# Fitting a nanobody to an archaeal DUF3368 protein

The target is a DUF3368 domain-containing protein from an unclassified member of Candidatus Altiarchaeales. The site spans helices and adjoining loops, with a mix of hydrophobic and charged side chains.

Target sequence: MKPLVFNSTPLIYLGKAGVLQHLKEIKGEKLTSLCVFEEVVVKGKEKSAEEAFVIEKLIEEKVIDVRAPKKEFLKPLERVPKIHKADAEVLALADELDGIAIVDDDKARKIGNLMGIENRGSIYILFRFFDCSVLDKEGLKKTFDEMVRLGWRCSTELYAAVLEEIERL

Starting nanobody: DVQLQESGGGLVQAGGSLRLSCAASGSLLSFFLVGWWRQAPGKEREFVARILQSGHIKLADSVKGRFTISIDSAENTLALQMNRLKPEDTAVYYCFAFDEDDYWGQGTQVTVSS

Here is the predicted structure of the unmutated complex.
């Protein structure tokens, strides 16, 4: 099983939607970077973001491991113009571990593709929850709608495509 | 502006070998990454192999153990050694380089007959 390496946005919105605790039901390693931890836990707690406490609890319970990528994987990515530091760390860690980067940002996903890093968005995690039976079809649809209502950026085309995929389940 | 030119493609029988080469107008070692992609008829372009500026190599699972990627810094060429070729390896192979922008060669045809 390939490790899953989480960026900030998936952790935030799965946390906001109240389903992030289900990560313990997905087999395999789940990791994030030091930069993501700083963003979503440390800074999130300073802003009293409820999801920050959920994410921290999962880290304390060792459901999610926090790890720094090795310099040889990180340095090339740090030189890519306009790449965010968290994106670079997540992609580097996924490359190092031969894992799957869980990223929603289009630029980060493009860079991951060019590097041959397998990458997926938050929606992939939702469907993994369905596959392991922690969400049924109704729960999956409800959670997706909730994430969009809470601010997860989704084009009209993607929204329609995801709903069609859910209906086919 | 960087120019990439592939060579070494051709027709080969299954089980055979080919060596692709990519000449670059600028130093290959200056890019964040360089590599090879391929496109079979009617399919999307797919990743084959790349080298990071750090020297770290990644190969697609479908070619591991059969393909080797390398840079000849003296000749400033990127090479792809392809062994134990299969009909499924039939594609146009593209040299590529990335820093701020994507740079792609025009491609070289590899055809593996059964």

All structures and binding outcomes here are computed, not measured. Residues are numbered sequentially along each chain, not by an antibody scheme. Each trial applies script-chosen replacements to the running best, initially the starting nanobody, and only improvements carry forward.

## The CDR2 and CDR3 contacts

Trial 1 changes K to Y at position 58 in CDR2, where the lysine forms a salt bridge with target D98 and rests against G116. Predicted binding is sharply reduced. The variant cannot be placed reliably on the target, plausibly because a neutral ring cannot replace the charge pair.

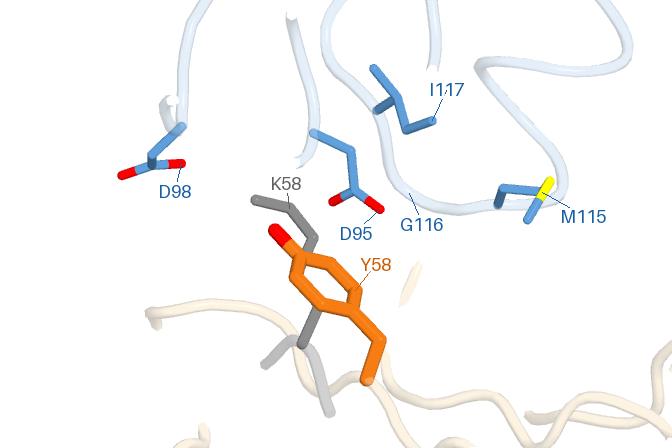
K to Y at position 58, with the old side chain gray, the new one orange and target residues, including D95, D98 and G116, blue. In every panel, a dashed line is a polar contact in that particular model; the discussion ignores those that don't recur across predictions.

Trial 2 makes the replacement F to Y at position 98 in CDR3, whose ring lies against target V80 and L114. Predicted binding is essentially unchanged. Tyrosine keeps the L114 contact but leaves V80, suggesting that the added hydroxyl is tolerated without offering much.

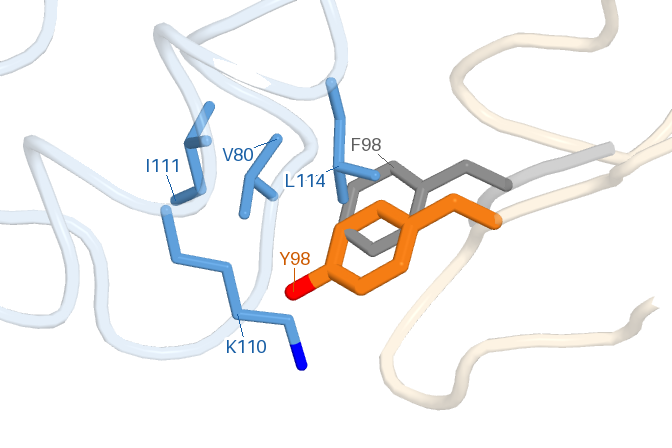
F to Y at position 98, beside target V80, I111 and L114.

Trial 3 combines S to R at position 54 with D to E at position 102. The serine hydrogen-bonds to the backbone of target E72, and the aspartate pairs with target K110. The modelled interaction gets weaker. Glutamate preserves the salt bridge and reaches target L114, while arginine finds no stable partner. That points toward position 54, although the pair cannot settle it.

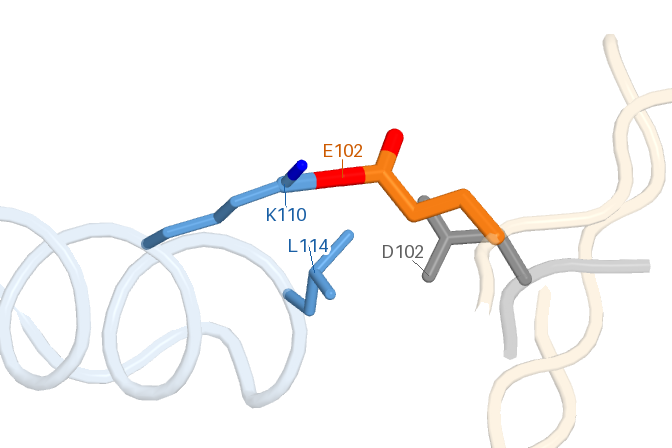
D to E at position 102, with target K110 and L114.

## Along the target's helices

In trial 4, the replacement is L to V at position 33, a CDR1 residue that only grazes target L114 and M115. The modelled interaction holds about level. Valine settles against M115, but binder L52 loses that same partner, so gains and losses may cancel.

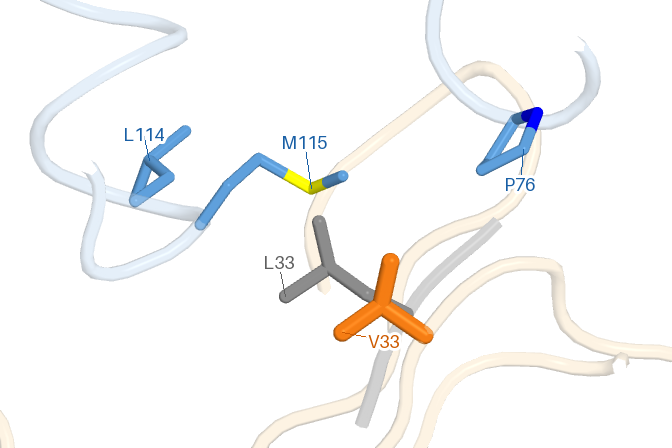
L to V at position 33, near target P76, L114 and M115.

Trial 5 changes S to L at position 54, the serine bonded to the backbone of target E72. Predicted binding stays about the same. Leucine gives up the hydrogen bond and leans on target K75 and P76, packing that may make up the difference.

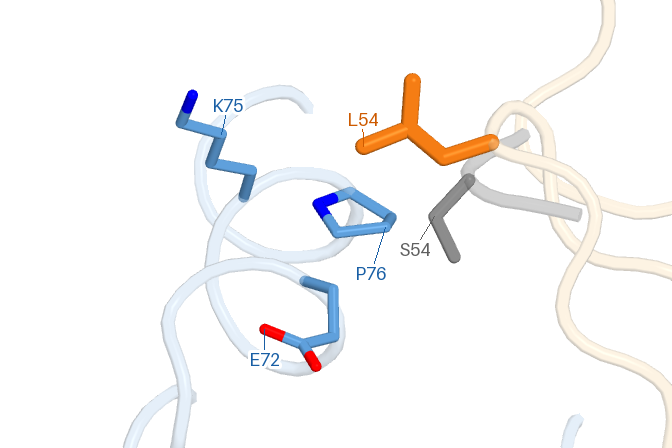
S to L at position 54, with target E72, K75 and P76.

## The charge pairs and CDR1

Trial 6 pairs R to Y at position 50 with K to L at position 58. The arginine forms a salt bridge with target D95 and a hydrogen bond to the M115 backbone, while the lysine pairs with target D98. The modelled interaction gets far weaker. No dependable bound arrangement emerges, probably because both positive charges facing these aspartates are gone.

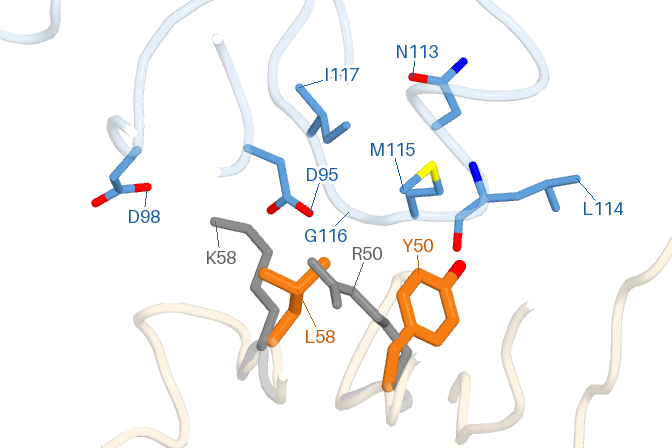
R to Y at position 50 and K to L at position 58, overlaid on the earlier design's pose near target D95, D98 and M115.

Trial 7 brings F to G at position 32 and D to Y at position 102. The phenylalanine touches target R79 and V80, and the aspartate pairs with target K110. Predicted binding is roughly unchanged. Glycine hardly reaches the target, and tyrosine trades the salt bridge for contact with target L114. Neither original side chain seems essential, though one replacement could be offsetting the other.

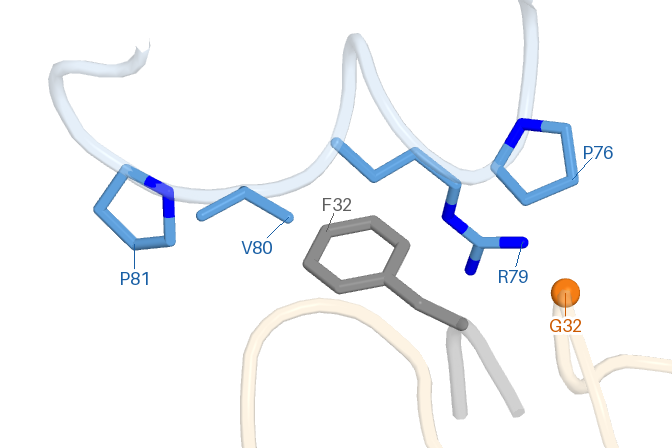
F to G at position 32, facing target P76, R79 and V80.

Trial 8 changes K to R at position 58, the lysine contacting target D98 and G116. Predicted binding is improved, and this variant becomes the running best. Arginine keeps both contacts and adds a salt bridge to target D95, plus a hydrogen bond to its backbone. Its broad, charged tip apparently spans both aspartates, which also fits the poor results of the variants with neutral tyrosine or leucine here.

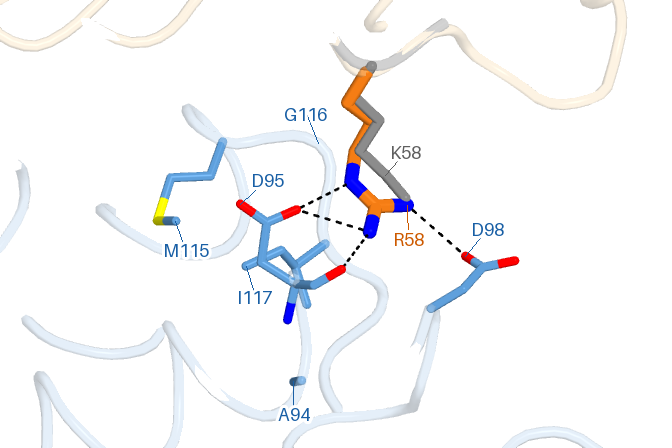
K to R at position 58, among target D95, D98 and G116.

## Around the target's P76 and P81

Trial 9 combines S to W at position 54 with F to T at position 98. In the running best, the serine contacts target E72 and P76, and the phenylalanine lies on target L114. The result is a weaker modelled interaction. Neither new side chain holds a consistent contact. Tryptophan may be too bulky to settle, or threonine too short to reach.

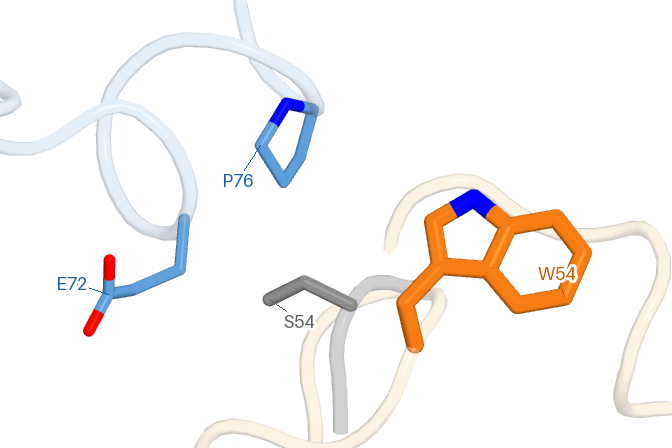
S to W at position 54, beside target E72 and P76.

Trial 10 changes E to L at position 100 in CDR3, where glutamate rests on target P81. Predicted binding is reduced. Leucine touches the same proline, so the contacts do not explain the loss.

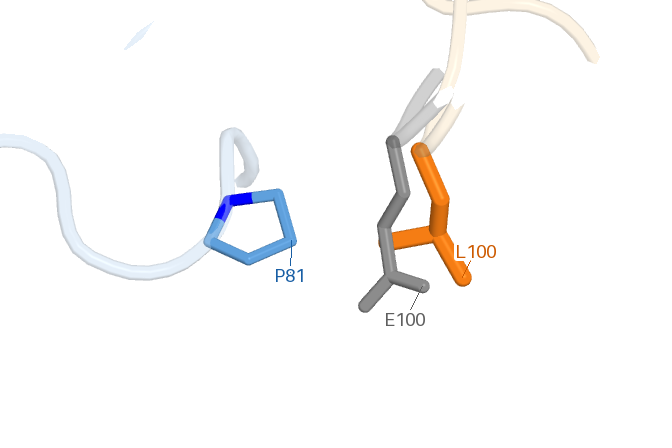
E to L at position 100, next to target P81.

In trial 11, L to G at position 52 accompanies D to R at position 102. The leucine sits against target P76, and the aspartate pairs with target K110. Predicted binding falls steeply. There is no trustworthy pose to inspect, but lost packing and repulsion between arginine and the target lysine are both plausible causes.

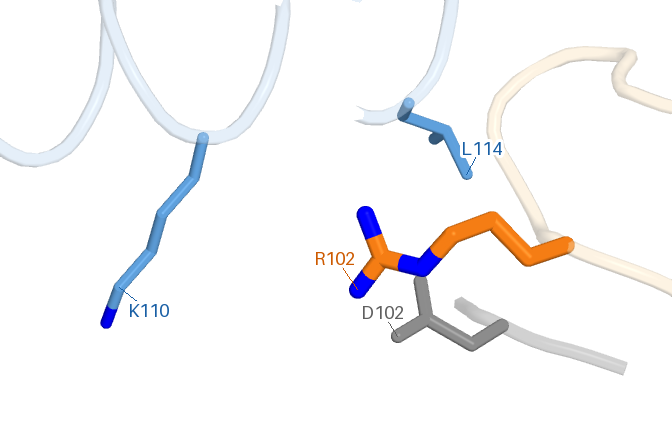
D to R at position 102, with target K110 and L114.

Trial 12 changes F to I at position 32, where the ring now contacts target P76, L77, V80 and M115. The modelled interaction gets stronger, so I32 joins R58 in the running best. Isoleucine lies against target P76, R79 and V80, and binder S54 gains packing against target E72. A compact, branched side chain may suit this surface better than a ring, while supplying contact that glycine cannot.

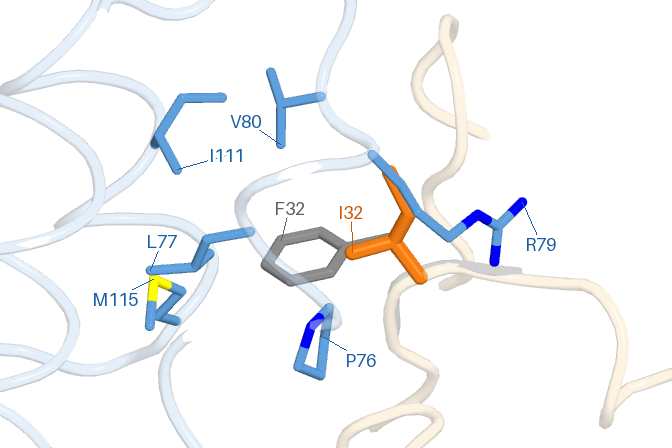
F to I at position 32, among target P76, L77, R79, V80 and M115.

## The CDR2 turn and the target's L114 patch

Trial 13 pairs H to V at position 56 with F to Y at position 98. The histidine touches target F73, and the phenylalanine now meets target V80, I111 and L114. Predicted binding is improved, and both replacements enter the running best. Valine contacts target E72 as well as F73, while tyrosine retains I111 and L114. Tyrosine alone makes little difference in trial 2, so valine is the likelier contributor, but the surrounding design has changed and the credit remains uncertain.

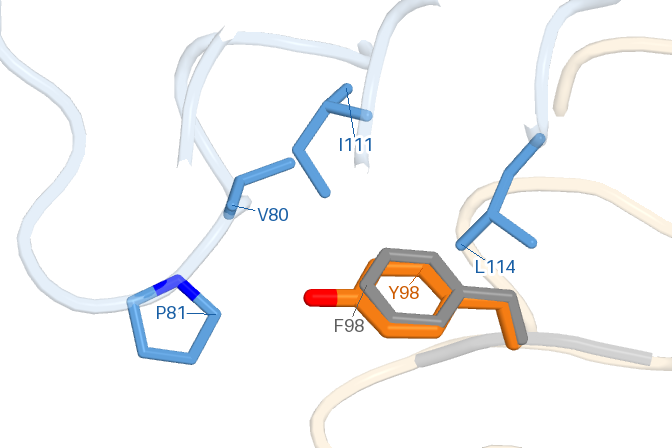
F to Y at position 98, with target V80, P81, I111 and L114.

Trial 14 makes the replacements L to R at position 52 and S to T at position 54. Both old residues touch target P76, and the serine also bonds to the E72 backbone. The modelled interaction becomes much weaker. Arginine reaches target F73, P76 and M115 and forms a salt bridge with D95, while threonine loses the hydrogen bond. The added contacts make so large a drop hard to explain, though crowding another positive charge near binder R50 and R58 could be costly.

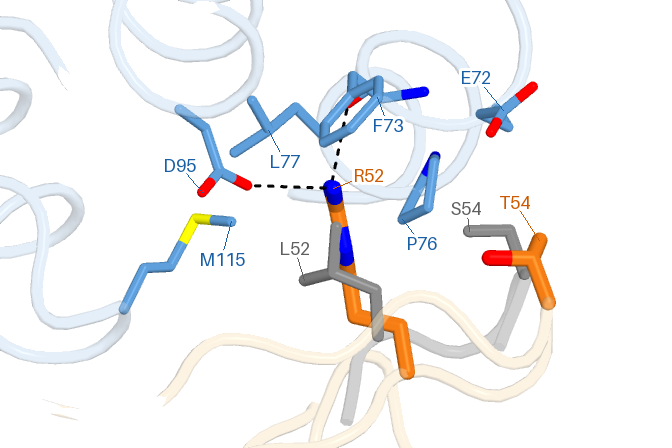
L to R at position 52 and S to T at position 54, near target E72, F73, P76 and D95.

Trial 15 combines S to P at position 54 with Y to N at position 98. The serine contacts target E72 and P76, and the tyrosine covers target I111 and L114. Predicted binding is reduced. Both new residues merely brush the target, and binder Q53 and D61 lose their links to target R79 and K2, respectively. Proline's inability to donate a hydrogen bond and the loss of the aromatic ring could each contribute.

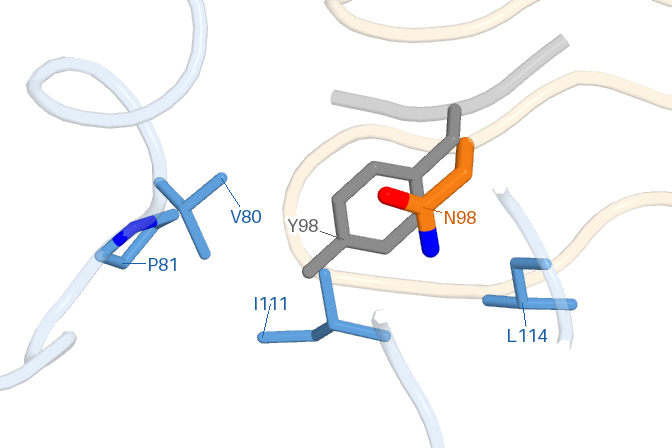
Y to N at position 98, facing target V80, I111 and L114.

Trial 16 changes L to G at position 52, the leucine resting on target P76. The modelled interaction gets weaker. Glycine makes no lasting contact, suggesting that the leucine's packing matters. The drop is smaller than in trial 11, hinting that R102 adds a penalty there, although the parent designs differ.

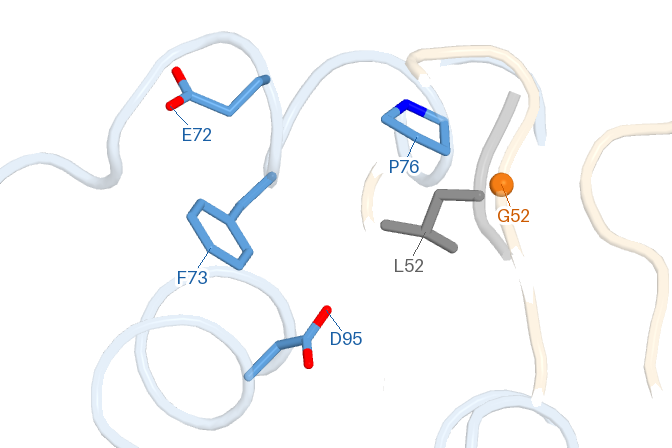
L to G at position 52, with target E72, F73, P76 and D95.

## The whole interface

The overall best is the design from trial 13, with predicted binding greatly improved over the start and a confidently modelled interface. It carries F to I at position 32, H to V at position 56, K to R at position 58 and F to Y at position 98.

Final nanobody: DVQLQESGGGLVQAGGSLRLSCAASGSLLSFILVGWWRQAPGKEREFVARILQSGVIRLADSVKGRFTISIDSAENTLALQMNRLKPEDTAVYYCFAYDEDDYWGQGTQVTVSS

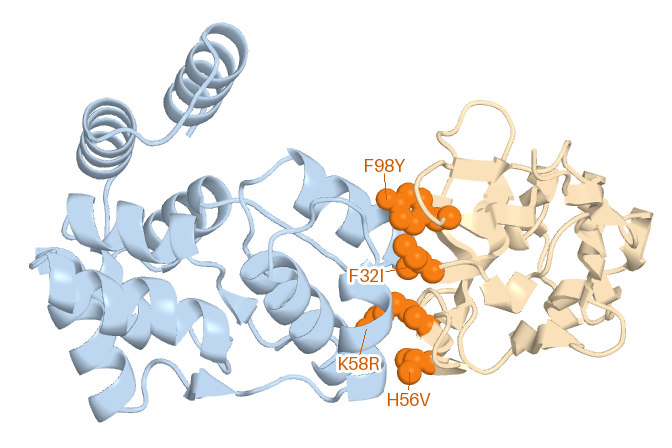
The final complex, with the target pale blue, the binder pale orange and the side chains that differ from the start as orange spheres.

The predictions favor positive charge facing target D95 and D98, supplied by arginines at binder positions 50 and 58, with the clearest evidence at 58. Along the target stretch from E72 to V80, they favor aliphatic side chains: binder I32, L52 and probably V56. Serine at binder position 54 adds a hydrogen bond to the target backbone, though leucine does about as well.

Around target L114, the predictions favor an aromatic ring at binder position 98. Binder W37, F47 and F96 also cover this region, but no trial varies them. At the CDR3 edge, glutamate is preferred to leucine at position 100, while the salt bridge from position 102 appears replaceable.

The predictions argue most directly against losing the positive charge at binder position 58 or stripping the side chain from 52. Less certainly, because these replacements come in pairs, they also disfavor arginine at 52 or 102, small polar residues at 98, and residues at 54 that surrender the hydrogen bond without packing in return.